# Shaping an antibody Fv against a Flavobacteriales DUF4298 domain-containing protein

Target (residues unprefixed): MELNTKIMKKMTPKQLQNIAEMEGILNKIEDFTPKAEEFLKQWQELLPEVQKLNAYYGSDQWRQDYDDANAGKIPEGMPHGVLSEDLAYNALGDQYFLAVDFLKLVTKIISREE

Starting Fv (heavy chain H: and light chain L:, each numbered sequentially): VH: QVQLVQSGAEVKKPGSSVKVSCKASGGTIIAYRISWVRQAPGQGLEWMGWIVQFLGATNYAQKFQGRVIITADESSNTAYMELNSLKSEDTAVYYCAKPMHYNPSYYSRYSSADFDIWGQGTMVTVSS VL: DIVLTQTPLSLPVSLGDQASISCRSSQSLKDGGGDTYLHWYLQKPGQSPKLLIYKVSNRASGVPDRFSGSGSGTDFTLKISRVEAEDLGVYFCSQGFGPAGATFGAGTKLELK

Predicted structure:
């Protein structure tokens, strides 16, 4: 009776707690990774459109369109927030500086920095 | 908190070029739309152009197209305005200026006024 | 091109007077975002211009409440309720500053009688 219990050693409470903590971390990573992949795909698909707006903002064409809209040549009721001082500037800036933050994060991951 | 500090006064001959610097402190030049504005003695203000470094974009007033080059250098946190083929009528104080704050660290938005912060001005005198 | 016409070009005052400066635009200054980009600056002798009022009526940081801006469409006004010695100088209105660039009025010199 006592010989069978002496042969089988149980894991320590510390060992079990560490396994549970590591399993929890694994589950967080496995839950996050598909979401990150989907976000990356969506941003890759958006990037050509971001680049198109970037090329338009401040271009000769943008300036002409802006001046014509200010002169009242735009159809009544047509949305034209893109012909504004701030809206495209802010949206493009948000895109750029978010990308800088991602670059900082990716650099830490790849270089294994703390 | 942001300050724009410009290079010192210059005396130039007709036909030469000048390059004025504008160093930012308390902020990041790459994030700003940096404009250059000049003022001839006893006269009004004249916009010359701007740069937005993070967009890779410049724009020049038609009067200066072909003579002005506006650049920025992120490593030195400095914008530059170069005016070529100088004439006596180019004698003026040259200012750099930035709009109201865009803070990329917080992705915040606010309405901008184009010339919230001005450099101290750089006198450029063109005489034979 | 947008032309800004300021009136008067010279405004003699006594300290304590109310002062009023007009800026008229050749066309609407409302942009596609719905904001009106008309601003006021003060330049004192030997100094850089200083922003007073942005987008018609908003006071810049540190500007006393005796300064007020108003207007709509093409007609805009800067008012100083009680002129103080520190208010003397040249006032400019301006428009634009996005990718379209900027223009300035010719200026109004506020000076003692």
């Amino acid at each position: 009776m006592e010989l069978n219990t002496k042969i089988m050693k149980k894991m320590t409470p510390k060992q079990l707690q560490n396994i549970a903590e590591m399993e929890g971390i694994l589950n967080k990573i496995e839950d996050f990774t598909p979401k990150a992949e989907e976000f990356l795909k969506q941003w890759q698909e958006l990037l050509p459109e971001v680049q198109k707006l970037n090329a338009y903002y401040g271009s000769d064409q943008w300036r002409q369109d802006y001046d014509d809209a200010n002169a009242g040549k735009i159809p009544e009721g047509m949305p034209h927030g893109v012909l504004s001082e701030d809206l495209a500037y802010n949206a493009l800036g948000d895109q750029y500086f978010l990308a800088v933050d991602f670059l900082k994060l990716v650099t830490k991951i790849i270089s294994r920095e703390e | 908190q942001v300050q724009l500090v410009q290079s010192g006064a210059e005396v130039k001959k007709p036909g030469s070029s000048v390059k004025v610097s504008c160093k930012a402190s308390g902020g990041t030049i790459i994030a700003y739309r940096i404009s250059w504005v000049r003022q001839a003695p006893g006269q009004g203000l004249e916009w010359m152009g701007w740069i937005v470094q993070f967009l890779g974009a410049t724009n020049y007033a038609q009067k200066f197209q072909g003579r002005v080059i506006i650049t920025a250098d992120e490593s030195s946190n400095t914008a530059y305005m170069e005016l070529n083929s100088l004439k006596s009528e180019d004698t003026a104080v040259y200012y750099c200026a930035k709009p109201m704050h865009y803070n990329p660290s917080y992705y915040s938005r606010y309405s901008s006024a184009d010339f919230d912060i001005w450099g101290q001005g750089t006198m450029v005198t063109v005489s034979s | 091109d947008i032309v800004l016409t300021q009136t008067p070009l010279s405004l003699p005052v006594s300290l304590g007077d109310q002062a009023s400066i007009s800026c008229r635009s050749s066309q609407s200054l409302k942009d596609g975002g719905g904001d009106t980009y008309l601003h006021w600056y003060l330049q004192k002798p030997g100094q850089s211009p200083k922003l007073l009022i942005y987008k018609v009526s908003n006071r810049a940081s540190g500007v006393p409440d005796r300064f007020s801006g108003s207007g709509s469409g093409t007609d805009f006004t800067l008012k100083i309720s009680r002129v103080e010695a520190e208010d003397l100088g040249v006032y400019f209105c301006s428009q634009g500053f996005g990718p379209a660039g900027a223009t300035f009025g010719a200026g109004t010199k506020l000076e003692l009688k």

All structures and outcomes here came from computed predictions, not measurements.

## Round 1: L:Y37S and L:G98E

With L:Y37S and L:G98E, the Fv was predicted to bind more loosely than its parent, the starting design. L:Y37 in CDR-L1 had packed on E85 and hydrogen-bonded to D86, while the backbone of L:G98 in CDR-L3 had bonded to E85. The variant could not be placed reliably on the target. Losing the tyrosine or adding negative charge beside two acids may have hurt.

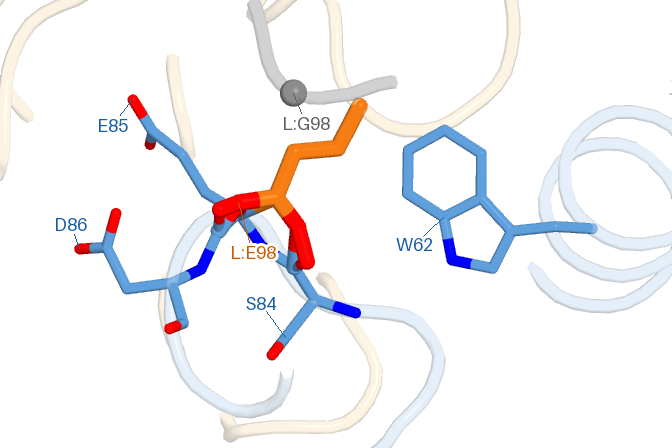
L:G98E near W62, S84, E85 and D86, with the old side chain gray, the new one orange and target residues blue. Each close-up shows one of several predicted models, with close polar atoms joined by dashes; the text counts only contacts that most of the models share.

## Round 2: H:Y107F

In the H:Y107F variant, predicted binding was stronger, and it became the parent. This CDR-H3 tyrosine had touched L98 and hydrogen-bonded to D101. Phenylalanine instead lay against Y89, N90, G93, D94 and F97, with a backbone hydrogen bond to D94, and H:S105 also gained a bond to D94. Removing the hydroxyl probably let the ring settle over G93, where the helix has no side chain in the way.

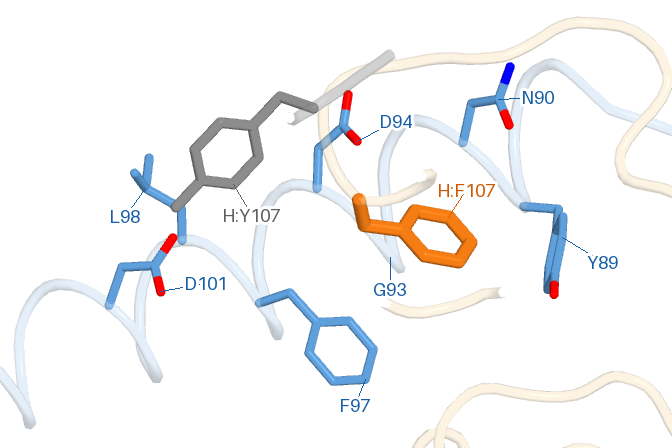
H:Y107F among Y89, G93, D94, F97 and D101.

## Round 3: H:N103M and L:D31F

Upon swapping in H:N103M and L:D31F, the complex was predicted to form far less readily. H:N103 in CDR-H3 had hydrogen-bonded to D86 and N90, whereas methionine found no lasting contact. In CDR-L1, phenylalanine traded aspartate's bond to the E85 backbone for packing on Y66, A69, N70 and L83. The Fv shifted and lost bonds to D94, suggesting that hydrophobic bulk could not replace these polar anchors.

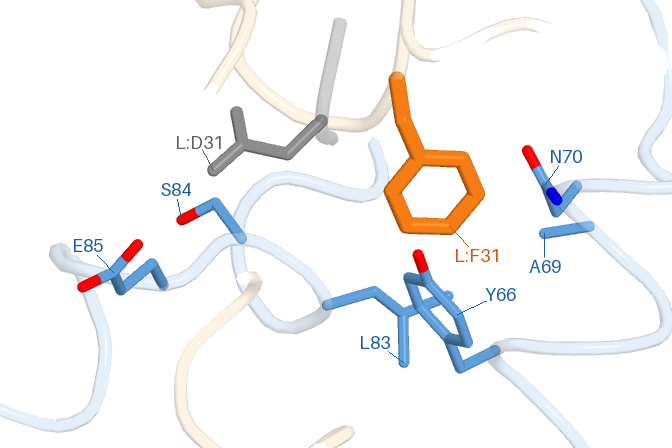
L:D31F beside Y66, N70, L83 and E85.

## Round 4: H:H101N and H:F115T

Relative to the parent, H:H101N with H:F115T was predicted to bind better, and both CDR-H3 swaps were kept. Asparagine retained histidine's hydrogen bond to N90 but not its packing on Y89. Neither residue at H:115 touched the target steadily. Elsewhere, H:R33, H:W50 and H:F54 gained contacts, so the smaller side chains may have helped neighbouring loops settle, though neither swap was tested alone.

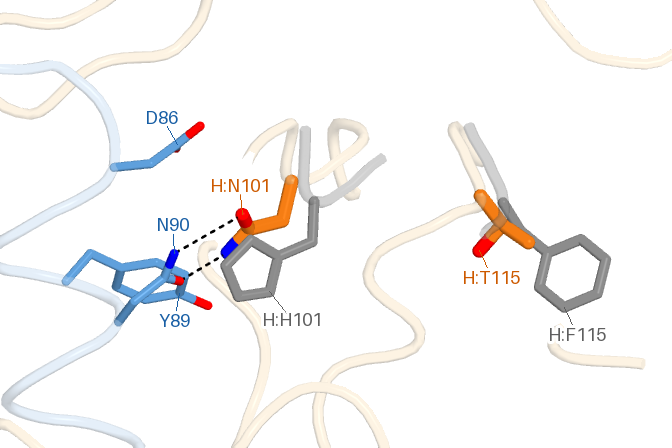
H:H101N and H:F115T with D86, Y89 and N90.

## Round 5: H:Y32F and L:Q27E

In this binder, H:Y32F and L:Q27E left predicted binding about the same, and the parent stayed. Either ring at H:32 in CDR-H1 only grazed Y89. In CDR-L1, glutamine had brushed D67 and N70, and glutamate brushed only N70. Such marginal contacts apparently mattered little, even though L:S28 lost its backbone bond to N70.

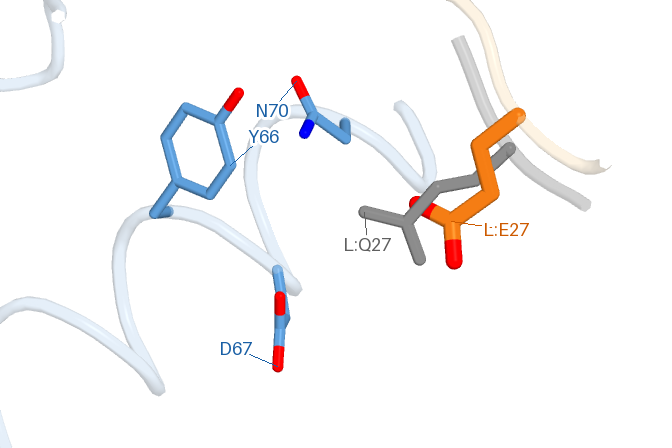
L:Q27E near Y66, D67 and N70.

## Round 6: H:I30L

Predicted binding by the H:I30L variant resembled that of the parent, which was retained. Isoleucine in CDR-H1 had rested on F97, and leucine reached Y96 as well, while L:F97 lost its backbone bond to E85. Either aliphatic side chain seemed to suit this aromatic patch.

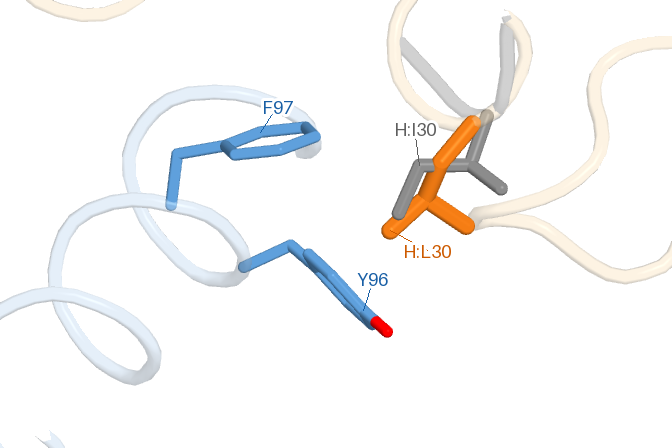
H:I30L beside Y96 and F97.

## Round 7: H:Y32E and L:G33F

With H:Y32E and L:G33F, the Fv was predicted to hold the target more loosely. Glutamate at H:32, like tyrosine, hardly met Y89. L:G33 in CDR-L1 had skimmed G81, S84 and L87, whereas phenylalanine pressed against H80 and G81. Nearby, L:D31 lost its contacts with S84 and E85. The ring may have displaced the loop, although the added charge could also have contributed.

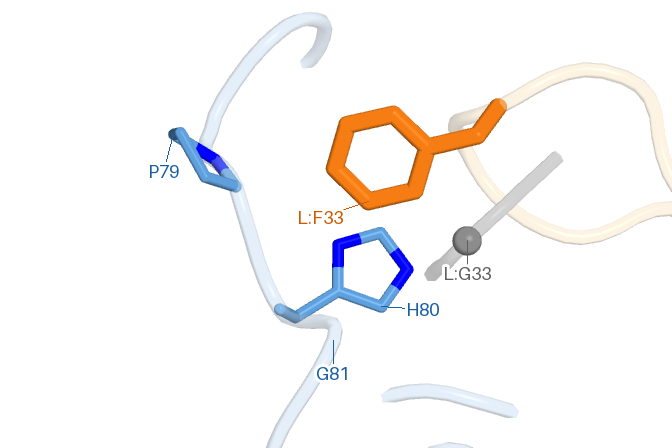
L:G33F near P79, H80 and G81, with the old binder overlaid on the new pose.

## Round 8: H:F107Y and L:K30Y

In the variant carrying H:F107Y and L:K30Y, modelled binding was weaker than in the parent. The restored tyrosine bonded to D101 again and left Y89, N90 and G93. At L:30 in CDR-L1, both residues merely brushed N70. Together with round 2, this suggested that the hydroxyl drew the H:107 ring away from a better seat.

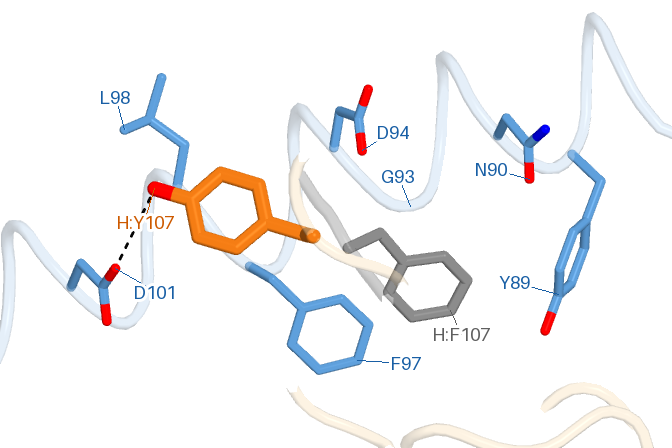
H:F107Y among Y89, G93, F97, L98 and D101.

## Round 9: L:K30L and L:G33D

Upon introducing L:K30L and L:G33D, the complex was predicted to form more readily, and this variant became the parent. Leucine, like lysine, scarcely reached N70, but aspartate turned glycine's glancing contacts into packing on S84 and L87. L:Q27 gained a hydrogen bond to D67, and L:D31 gained one to Y66. Replacing a flexible glycine may have steadied CDR-L1, but the two swaps' effects were not separated.

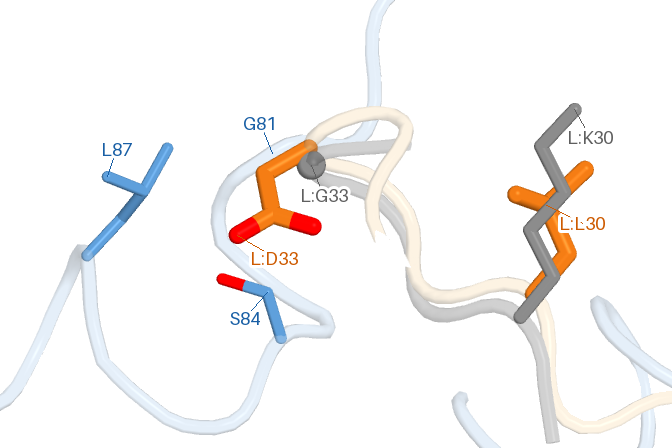
L:G33D and L:K30L with G81, S84 and L87.

## Round 10: H:F54V and L:D33T

Relative to the parent, H:F54V with L:D33T was expected to bind worse. H:F54 in CDR-H2 had spanned Y89, L92, G93, Y96 and F97, while valine reached only the last two. Threonine kept L87 but lost S84, and L:D31 lost its bond to Y66. New CDR-H3 contacts apparently could not make up for the reduced coverage.

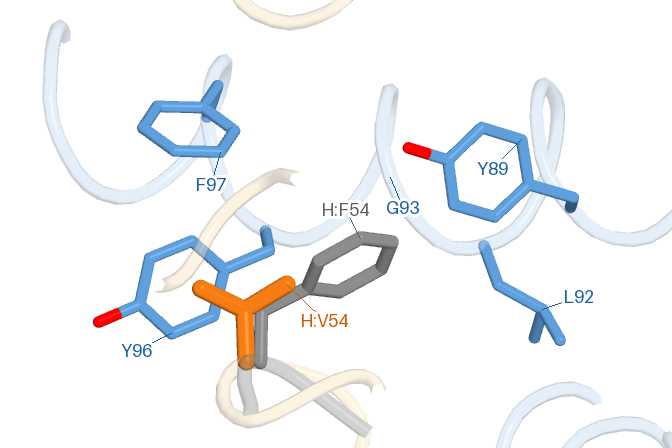
H:F54V facing Y89, L92, G93, Y96 and F97.

## Round 11: H:Y106H and H:F107T

In this binder, H:Y106H and H:F107T made little difference to predicted binding and were not kept. H:Y106 in CDR-H3 had engaged D94, L98 and D101, whereas histidine only grazed D94. Threonine gave up phenylalanine's broad packing but hydrogen-bonded to D94. Meanwhile, H:R109 moved onto F97 and H:Y110 onto G93, so neighbours may have compensated by covering the vacated surface.

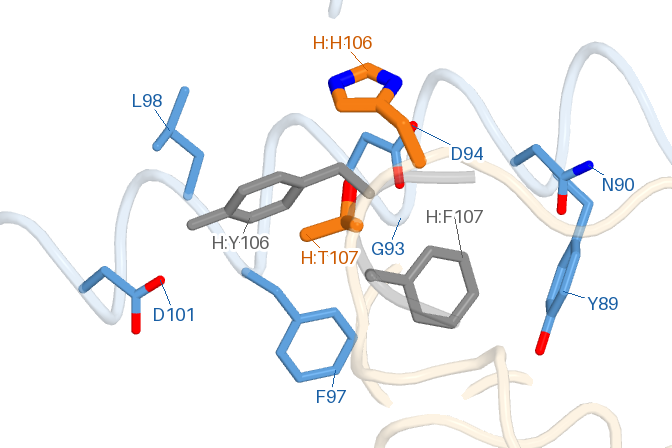
H:F107T and H:Y106H near G93, D94, F97 and D101.

## Round 12: H:F107P and L:G32A

Predicted binding by the variant with H:F107P and L:G32A trailed far behind the parent's. Proline, which lacks both an aromatic ring and a backbone NH, kept only a faint contact with D94. In CDR-L1, alanine touched H80 and S84 but lost glycine's backbone bonds to G81 and L83. Either swap could have forced an unsuitable backbone shape.

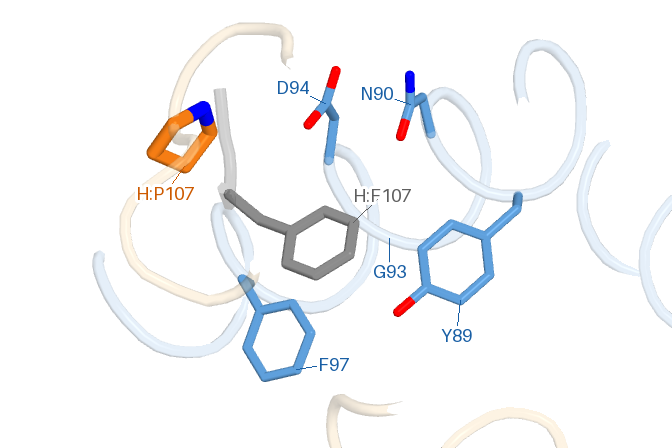
H:F107P beside Y89, N90, G93, D94 and F97.

## Round 13: H:F107Y and L:D33M

With H:F107Y and L:D33M, the Fv was modelled as binding more loosely. Tyrosine packed only on D94, and its neighbour H:Y106 lost hold of D94 and L98. Methionine preserved aspartate's packing on S84 and L87 and added G81. Disruption of CDR-H3 therefore seemed the likelier cause, consistent with rounds 2 and 8.

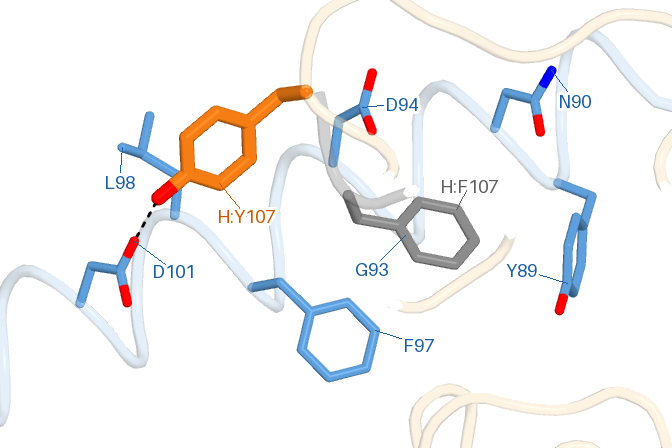
H:F107Y with Y89, D94, F97 and L98.

## Round 14: H:Y106R

In the H:Y106R variant, predicted binding was about as strong as in the parent, which stayed in place. Arginine kept the backbone bond to D94 but lost tyrosine's packing on D94 and L98 and its bond to D101. As round 11 had hinted, this side chain seemed dispensable despite its contacts.

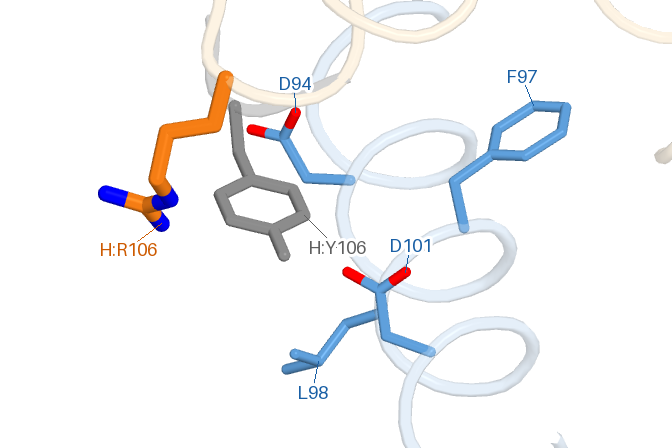
H:Y106R near D94, F97, L98 and D101.

## Round 15: H:R33S

Upon the H:R33S swap, the complex was expected to form less readily. This CDR-H1 arginine had made a salt bridge with D86, bonded to the E85 backbone, and held Y89 through packing and a backbone bond. Serine barely reached Y89. This single swap suggested that the acidic loop favored a long, positive partner, whose loss new light-chain contacts did not offset.

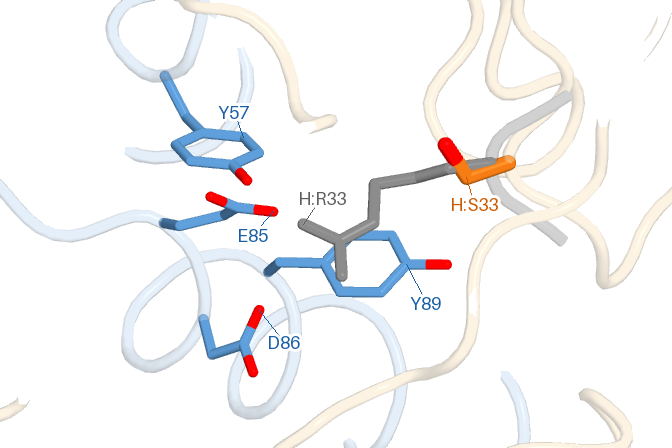
H:R33S facing Y57, E85, D86 and Y89.

## Round 16: H:N101Y and L:D31K

Relative to the parent, H:N101Y with L:D31K was predicted to bind worse. Tyrosine still packed on Y89 but hydrogen-bonded to it instead of N90, and H:N103 lost a bond to D86. Lysine kept the contacts with Y66 and S84, yet only packed on E85 where aspartate had bonded to its backbone. Either larger side chain may have disturbed this polar network.

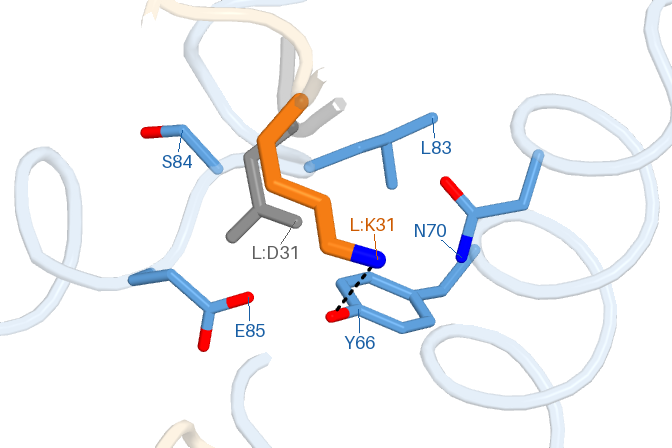
L:D31K beside Y66, S84 and E85.

## Round 17: L:P99Q

In this binder, L:P99Q reduced predicted binding. Proline in CDR-L3 had nestled against Y57, W62 and E85. Glutamine kept the aromatic contacts and added hydrogen bonds to Y57, but H:R33 lost its links to E85 and D86, and L:D31 came close to the like-charged E85. Proline's rigidity had probably helped organize this junction between the chains.

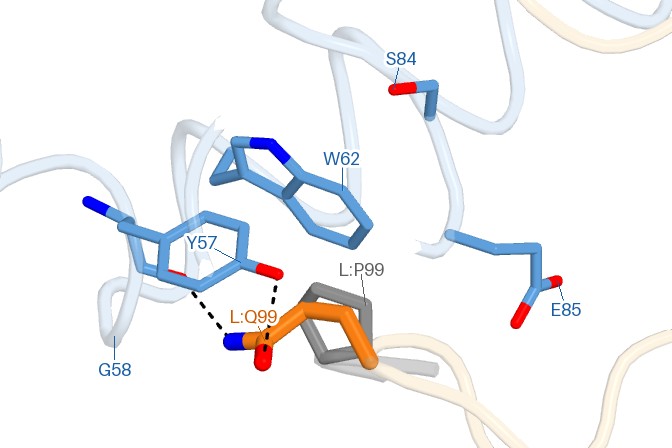
L:P99Q among Y57, W62 and E85.

## The best design and what the target favored

The round 9 design was the best overall, with predicted binding far better than at the start and a moderately confident interface. It carried H:H101N, H:Y107F, H:F115T, L:K30L and L:G33D.

Final Fv: VH: QVQLVQSGAEVKKPGSSVKVSCKASGGTIIAYRISWVRQAPGQGLEWMGWIVQFLGATNYAQKFQGRVIITADESSNTAYMELNSLKSEDTAVYYCAKPMNYNPSYFSRYSSADTDIWGQGTMVTVSS VL: DIVLTQTPLSLPVSLGDQASISCRSSQSLLDGDGDTYLHWYLQKPGQSPKLLIYKVSNRASGVPDRFSGSGSGTDFTLKISRVEAEDLGVYFCSQGFGPAGATFGAGTKLELK

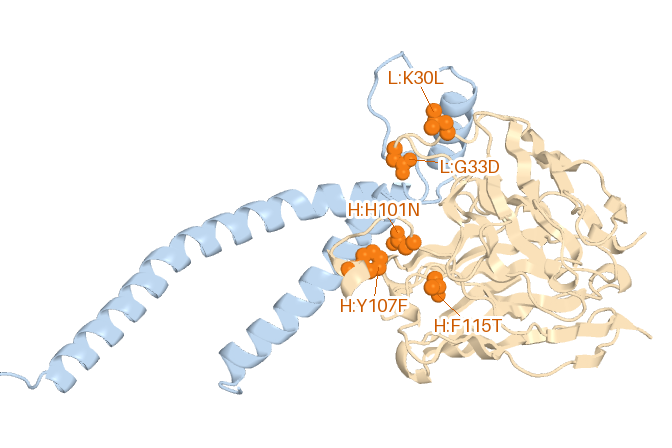
The whole final complex, with the target pale blue, the binder pale orange and side chains changed from the start as orange spheres.

Along the target helix from Y89 to F97, the predictions favored broad hydrophobic cover from phenylalanines at H:54 and H:107, although threonine at H:107 was tolerated alongside H:Y106H. Around E85, D86 and N90, they favored arginine at H:33 and, on evidence from paired swaps, compact hydrogen-bonding asparagines at H:101 and H:103. In the light chain, they favored proline at L:99 against Y57 and W62, while paired swaps supported aspartate, glycine and aspartate at L:31 to L:33 beside the target's G81 to L87 stretch.

H:30 and H:106 accepted the alternatives tried. The predictions argued against tyrosine or proline at H:107, bulky residues at L:31 or L:33, the pairing of L:Y37S with L:G98E, and swaps that broke the salt bridge between H:R33 and D86.